# Reading a minibinder interface: the HTH hxlR-type protein

The target is an HTH hxlR-type domain-containing protein from Actinomycetes, possibly one domain of it: MIENPVPDWVFRVDCPSRPILDQIADKWSVMAMAVLEEPHRFNEIKRRLEGVTQRVLTQTLRRLERNGMVERKVLPTSPVGVQYSLTPLGRSLQEPFGHLYNWTVEHADEIQQRQQDYDARTTSPDGSTQAQAQALSPAPAPAAGQ

The starting binder has 75 residues: SARLRRFQRYAQRRLRRLAREAIRRGLTLEEFLEAKRRVVRELLRLARDPDEEMAVKFAGVLARAEFERGLRRRQ

Backbone model:
Amino acid sequence: MIENPVPDWVFRVDCPSRPILDQIADKWSVMAMAVLEEPHRFNEIKRRLEGVTQRVLTQTLRRLERNGMVERKVLPTSPVGVQYSLTPLGRSLQEPFGHLYNWTVEHADEIQQRQQDYDARTTSPDGSTQAQAQALSPAPAPAAGQ
Amino acid sequence: SARLRRFQRYAQRRLRRLAREAIRRGLTLEEFLEAKRRVVRELLRLARDPDEEMAVKFAGVLARAEFERGLRRRQ
């Protein structure tokens, strides 16, 4: 039997969506865009994103601006302020991100349990299985009657 | 966390109900967004930590999307 040498389908490396996903589908981008449903200044965004550093948030907002998701506006205030907001393109991405975020919340406990189970199995290749078997085997006579 | 899942579902129900009512009443987007801000502010006062605050924000995002789809269907 002769098969075609090319698979039925493949995610090509030059597919335009792969580099876009690399640039926008990270946790700080998802969260920053949720905060930017309304316009905010940098420090307001940072305060709402626990754990983000100034450097990481700066890089995230710059990527989002470069990709056309966020616009940056210098405000004529004293002192001068900078405000960020979503473009129409950025707003169109919020719904997919919202569904993804909801999925992660819904399944977080199960995923954590599966991670813990995996780590226990790979850290102790036979220990958890054999330790469990010994713990579950009360039938072997206790050392008392030996 | 079980509390985070329950709070997310609560926020989603509140905001989806708002969107559906706004579609039924024929609100403009501006009127809906004003009502949404009030509900979001109320939910944020109930939120215990940043994770629950983010759940409120995304529930609001999804409610707006539902309302905007309802607007398009009326055209």

The site on the target is mostly helical. Val30, Met31, Ala34, Phe97, Gly98, Tyr101 and Val105 offer largely nonpolar surface, accompanied by polar residues such as Asn102 and by the acids Glu37, Glu38, Glu50, Glu95, Glu106 and Asp109. Binder helix 1 lies along target residues 102 to 109, helix 2 reaches Glu37 and Glu38, and helix 3 crosses the nonpolar patch.

All structures and outcomes here are unverified predictions from a model, not measurements. Each mutant is made from the baseline, the best design so far, and compared with it.

## 1. Q12N

Binder Gln12, on helix 1, hydrogen-bonds to target Asn102. Following Q12N, predicted binding is enhanced, and the change enters the baseline.

The shorter Asn12 only grazes Asn102, but binder Gln8 gains a hydrogen bond to that residue's backbone, and binder Arg37 settles against target Glu38. Shortening one amide may let its neighbour sit better.

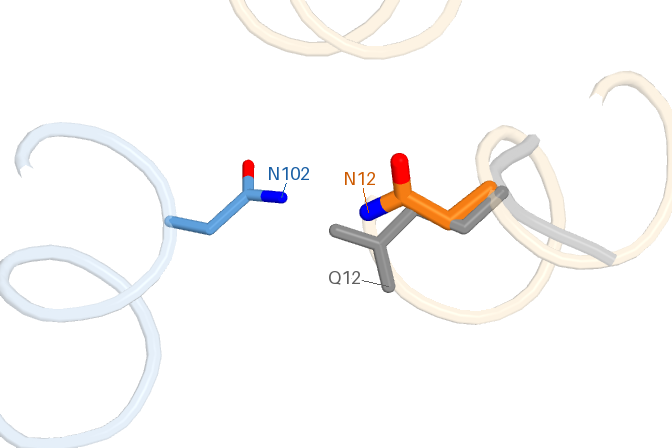
Q12N beside target Asn102, with the old side chain gray, the new one orange and target residues blue. Each close-up shows one of several predicted models, with close polar atoms joined by dashes; the text follows the consensus of the predictions, so the two can differ.

## 2. F58W+L62Q

On binder helix 3, Phe58 rests on target Val30, Ala34, Phe97, Gly98 and Tyr101, and Leu62 on Glu95, Gly98 and His99. The modelled grip of this mutant loosens sharply.

Trp58 keeps the old contacts and adds Gln94, while Gln62 hydrogen-bonds to the Glu95 backbone but leaves His99. A bulkier ring or a polar group may fit poorly over Gly98, though either change could be responsible.

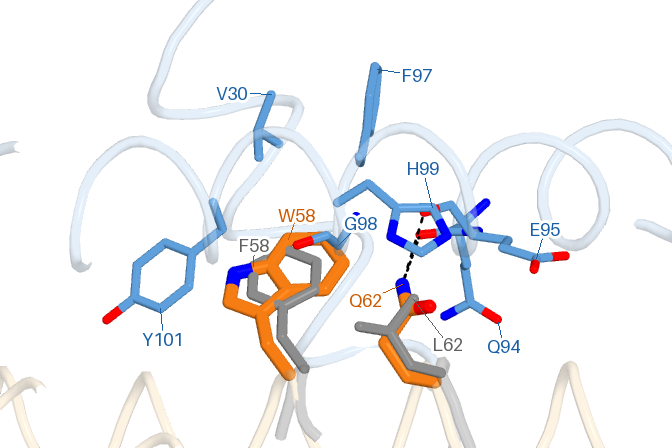
F58W+L62Q among target Val30, Gln94, Glu95, Phe97, Gly98, His99 and Tyr101.

## 3. Q8V+F58L

Binder Gln8 hydrogen-bonds to target Asn102 and touches Val105, while Phe58 covers the nonpolar patch. With Q8V+F58L, predicted affinity falls.

Val8 keeps only Val105, although binder Asn12 now bonds to Asn102. Leu58 loses target Val30 and Phe97. Both smaller side chains cover less surface, which plausibly explains the loss.

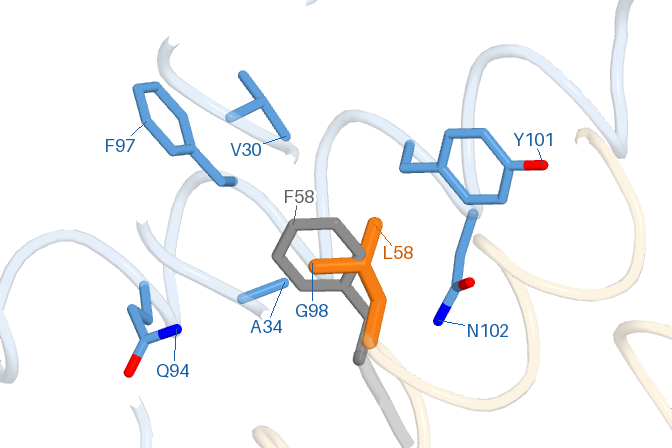
F58L with target Val30, Ala34, Phe97, Gly98 and Tyr101.

## 4. L4F+K57N

Binder Leu4 leans on target Val105. Lys57, paired with target Glu37 in the starting design, lies against Ala34 in the baseline. Scoring this mutant suggests essentially unchanged binding, so the baseline stays.

Phe4 and Asn57 keep the same partners, while binder Arg5 loses its packing on Val105 and Glu106. The lysine's charge appears dispensable, unless the two changes offset each other.

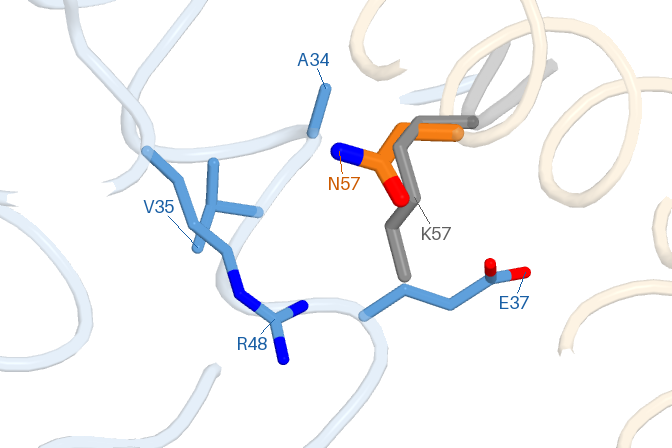
K57N near target Ala34, Val35, Glu37 and Arg48.

## 5. M54N

Binder Met54, on helix 3, spans target Met31 and Tyr101. The computed outcome of M54N for engagement of the target is a large loss.

Asn54 retains only Tyr101, and binder Pro50 and Lys57 lose their packing too. This single change suggests that reaching Met31 takes a long, nonpolar side chain, which may also help seat the surrounding helix.

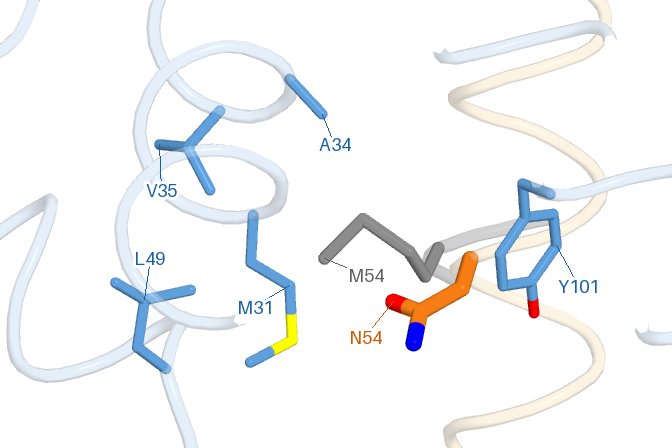
M54N with target Met31, Ala34, Val35, Leu49 and Tyr101.

## 6. L4R+L62T

Binder Leu4 touches target Val105, and Leu62 covers Glu95, Gly98 and His99. Following L4R+L62T, predicted binding is greatly reduced.

The model cannot place this mutant reliably, so there are no new contacts to read. Replacing two hydrophobic contacts with a charged and a small polar residue is a plausible cause, but their shares are unknown.

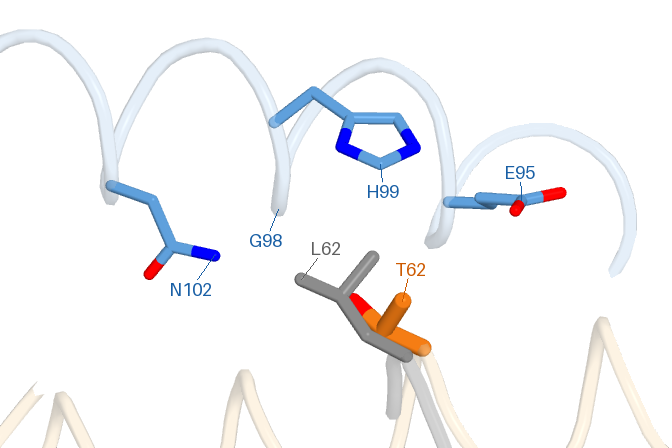
L62T near target Glu95, Gly98, His99 and Asn102.

## 7. Q8E+A55V

Binder Gln8 bonds to the backbone of target Asn102, and Ala55 just brushes Tyr101. The mutant's predicted grip neither tightens nor loosens appreciably, and the baseline stays.

Glu8 still lies against Asn102 and Val105, but loses the hydrogen bond and approaches the like-charged Glu106. Val55 only skims Tyr101 and Val105. The contacts do not show why the acid is tolerated.

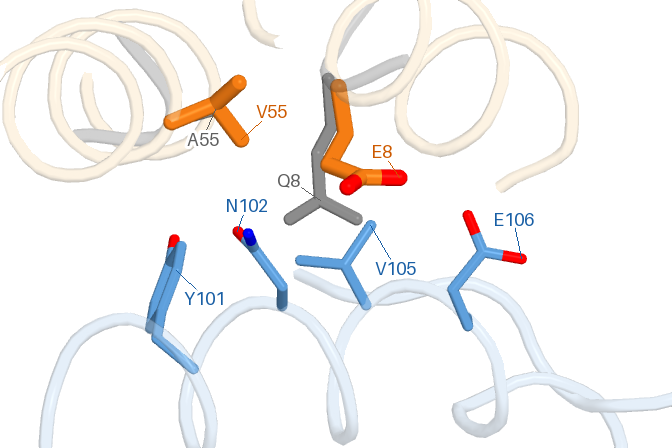
Q8E+A55V with target Tyr101, Asn102, Val105 and Glu106.

## 8. P50R+K57V

On binder helix 3, Pro50 touches target Glu50 and Lys57 touches Ala34. With P50R+K57V, modelled affinity rises, and both changes join the baseline.

The partners remain the same, so contacts alone do not explain the gain. Arginine may complement the acidic Glu50, and valine may suit the methyl group of Ala34, but neither is tested alone.

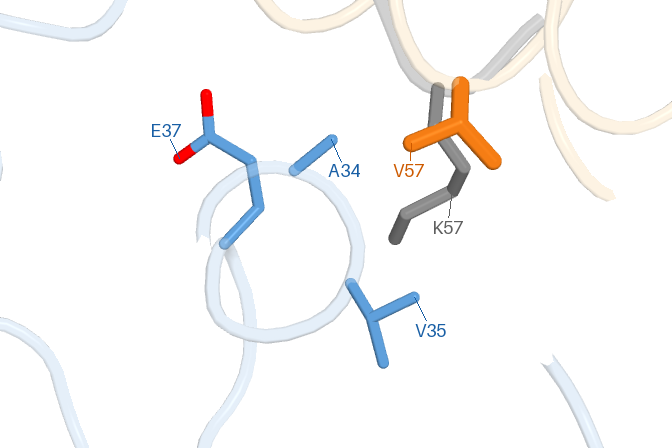
K57V beside target Ala34, Val35 and Glu37.

## 9. Q8N+A65I

Binder Gln8 contacts target Asn102 and Val105, while Ala65, late in helix 3, sits against Glu95. Scoring this mutant suggests far poorer binding.

No dependable arrangement of the complex emerges. A branched isoleucine might crowd Glu95 where alanine fits, although this mutant cannot separate that from the shortening at position 8.

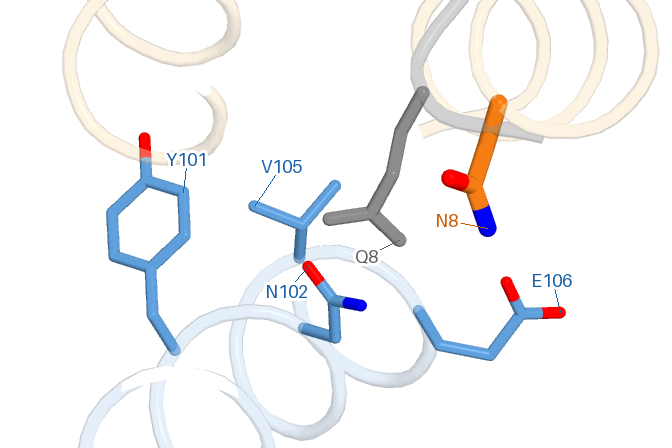
Q8N, laid onto the earlier design's pose, with target Tyr101, Asn102, Val105 and Glu106.

## 10. L4Y

Binder Leu4 makes its one contact with target Val105. The predicted outcome of L4Y is a large loss.

Tyr4 keeps Val105 and hydrogen-bonds to target Tyr101. However, binder Gln8 gives up its packing and backbone bond at Asn102 for a different bond to that residue, and Arg5 stops packing on Glu106. Since phenylalanine was tolerated alongside K57N, the hydroxyl may be the problem, perhaps by shifting helix 1.

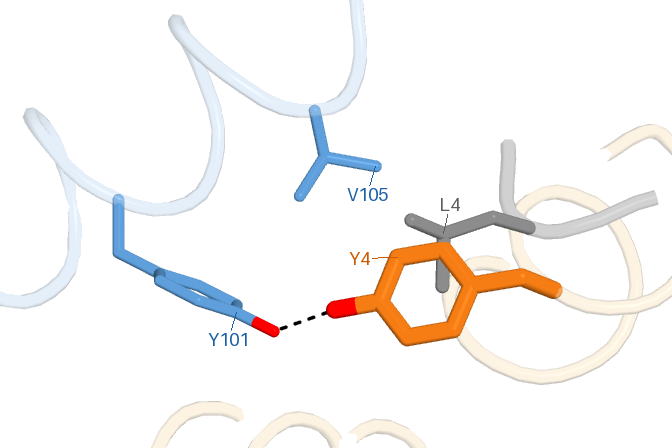
L4Y with target Tyr101 and Val105.

## 11. Q8H+R64E

Binder Gln8 bonds to target Asn102, and Arg64 lies against target Arg91 despite their shared charge. Following Q8H+R64E, computed binding is reduced.

His8 hydrogen-bonds to Asn102 and Glu106, but Glu64 finds no lasting partner, and binder Arg37 loses its salt bridge to target Glu38. Reversing the charge creates no pair with Arg91, and the lost contacts may outweigh the new ones.

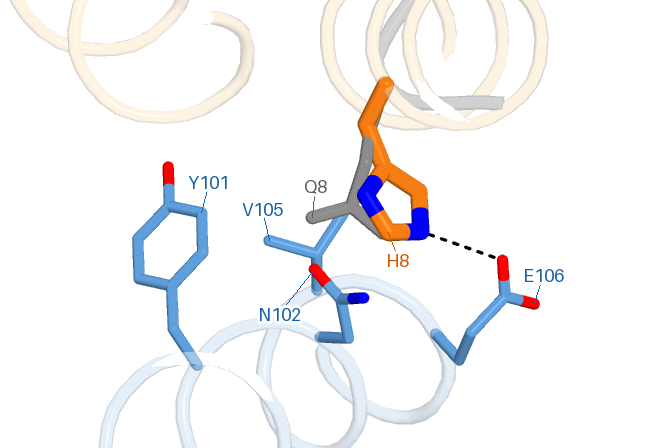
Q8H with target Tyr101, Asn102, Val105 and Glu106.

## 12. Q8E+L62F

Binder Gln8 touches target Asn102 and Val105, and Leu62 rests on Glu95, Gly98 and His99. The mutant's modelled grip loosens.

Glu8 bonds to Asn102 but again sits near Glu106. Phe62 keeps leucine's partners and adds Asn102. Because Q8E was tolerated with A55V, suspicion falls on the larger ring, though it is not isolated.

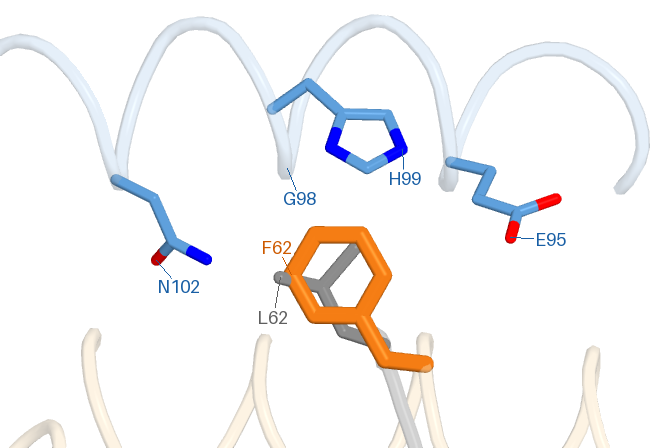
L62F with target Glu95, Gly98, His99 and Asn102.

## 13. L4R+Q8R

Binder Leu4 and Gln8, a helical turn apart, both touch target Val105, and Gln8 also holds Asn102. With L4R+Q8R, predicted affinity falls steeply.

The model gives no trustworthy placement. Two long, charged side chains may be poor company for a valine, even with target acids nearby.

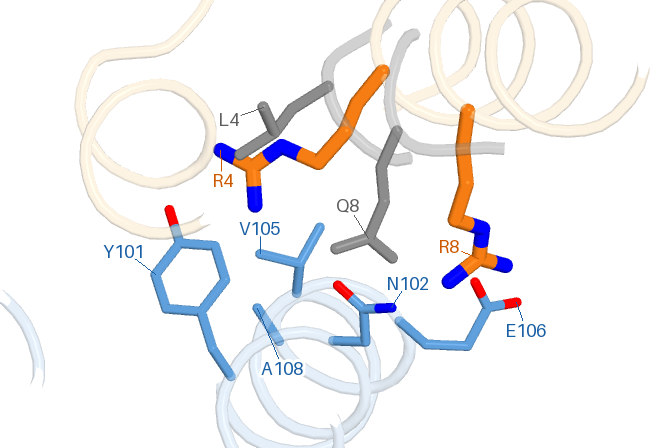
L4R+Q8R, laid onto the earlier design's pose, with target Tyr101, Asn102, Val105, Glu106 and Ala108.

## 14. Q8R

Here only binder Gln8 changes, the residue bonded to the backbone of target Asn102. Scoring Q8R suggests poorer binding.

Arg8 touches Asn102 and Val105 and forms a salt bridge with Glu106, but the backbone bond is gone. The new charge pair apparently fails to pay for the longer side chain. The loss is milder than with L4R+Q8R, which implicates Arg4 as an additional burden there.

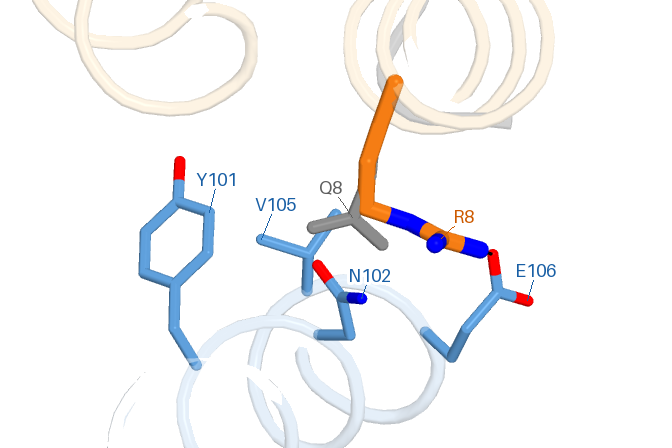
Q8R with target Tyr101, Asn102, Val105 and Glu106.

## 15. R37K

Binder Arg37, on helix 2, forms a salt bridge with target Glu38. The computed outcome of R37K is no appreciable change, so the baseline keeps arginine.

Lys37 scarcely reaches Glu38. This particular bridge probably contributes little, or a nearby positive charge is enough.

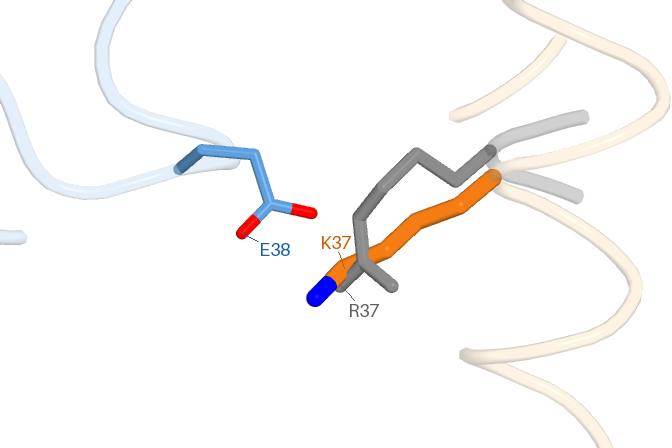
R37K beside target Glu38.

## 16. L4Q+M54Q

Binder Leu4 lies on target Val105, and Met54 on Met31 and Tyr101. Following L4Q+M54Q, predicted binding is much reduced.

Gln4 nearly leaves Val105, and Gln54 misses Met31, just as Asn54 did. Glutamine approaches methionine in length, so nonpolar character probably matters too, although the change at position 4 may share the blame.

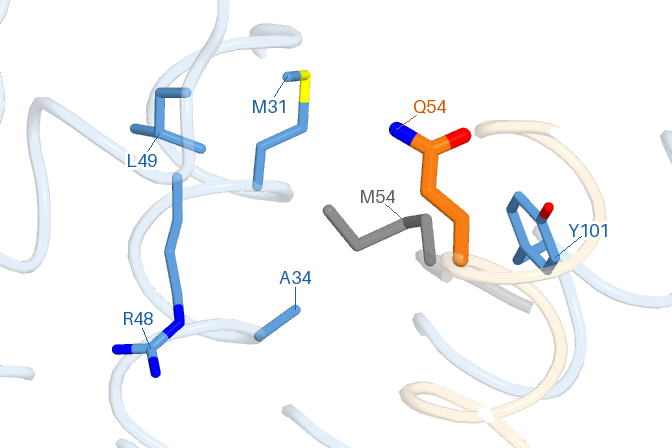
M54Q with target Met31, Ala34, Arg48, Leu49 and Tyr101.

## 17. Q8N+V61I

Binder Gln8 contacts target Asn102 and Val105, while Val61, on helix 3, touches Glu37 and Gln94. The mutant's predicted grip tightens, and both changes enter the baseline.

Asn8 hydrogen-bonds to Asn102 and keeps Val105, and Ile61 extends to Ala34. Binder Arg50 now forms a salt bridge with target Glu50, and Ala55 gains packing and a backbone hydrogen bond with target Tyr101. The extra carbon may help helix 3 settle, though credit belongs to the pair. Since Asn8 is acceptable here, A65I becomes the likelier cause of the loss in mutant 9.

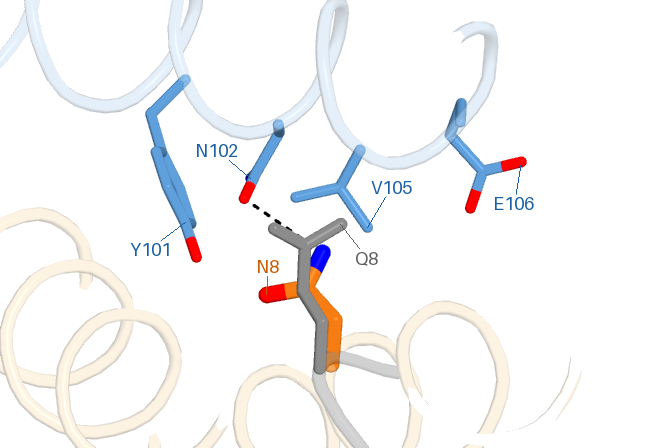
Q8N with target Tyr101, Asn102, Val105 and Glu106.

## 18. N12P+F58L

Binder Asn12 lightly touches target Asn102, and Phe58 covers Ala34, Phe97, Gly98 and Tyr101. With N12P+F58L, modelled affinity falls sharply.

The complex has no reliable predicted arrangement. Proline lacks the backbone NH that a helix needs and may disrupt helix 1, while leucine probably underfills the patch, as in mutant 3.

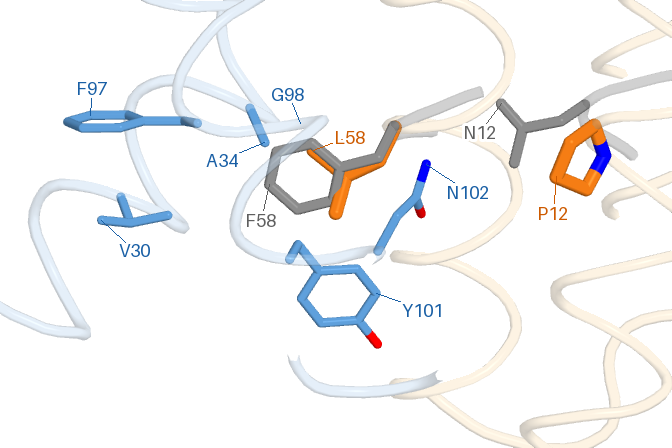
N12P+F58L with target Val30, Ala34, Phe97, Gly98, Tyr101 and Asn102.

## What this target wants

The best design carries Q8N+Q12N+P50R+K57V+V61I. It is predicted to bind far better than the start, with a confidently modelled interface.

Its sequence is: SARLRRFNRYANRRLRRLAREAIRRGLTLEEFLEAKRRVVRELLRLARDRDEEMAVVFAGILARAEFERGLRRRQ

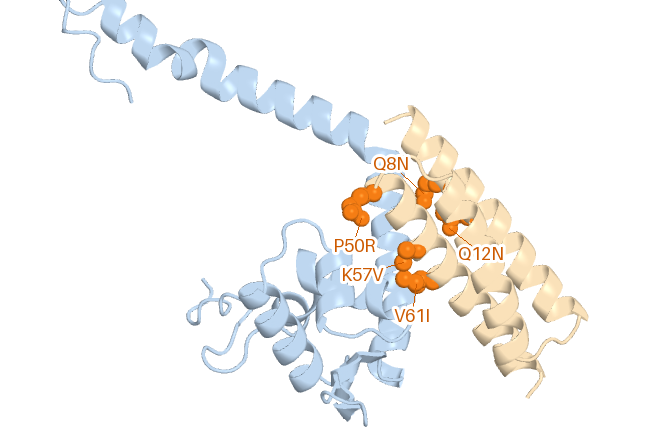
The final complex, with the target pale blue, the binder pale orange and side chains that differ from the start as orange spheres.

The predictions favor a nonpolar core on binder helix 3: Met54 reaching target Met31 and Tyr101, Phe58 covering Phe97 and Gly98, and Leu62 lying over Glu95, Gly98 and His99. Val57 and Ile61 add aliphatic contact with target Ala34, and a small Ala65 sits against Glu95. Of these positions, only 54 is tested alone.

On helix 1, they favor a hydrophobic residue such as Leu4 against target Val105, and short amides at positions 8 and 12 near Asn102. Around the rim, binder Arg5, Arg9, Lys36, Arg37, Arg50 and Arg69 pair with target acids, although Arg37 appears interchangeable with lysine.

The predictions disfavor polar residues at binder position 54, tyrosine or arginine at 4, and arginine at 8. Less certainly, they argue against resizing Phe58, replacing Leu62, enlarging Ala65 or putting proline into helix 1. An added hydrogen bond or salt bridge does not guarantee better predicted binding, and the favored designs are those that keep the nonpolar fit intact.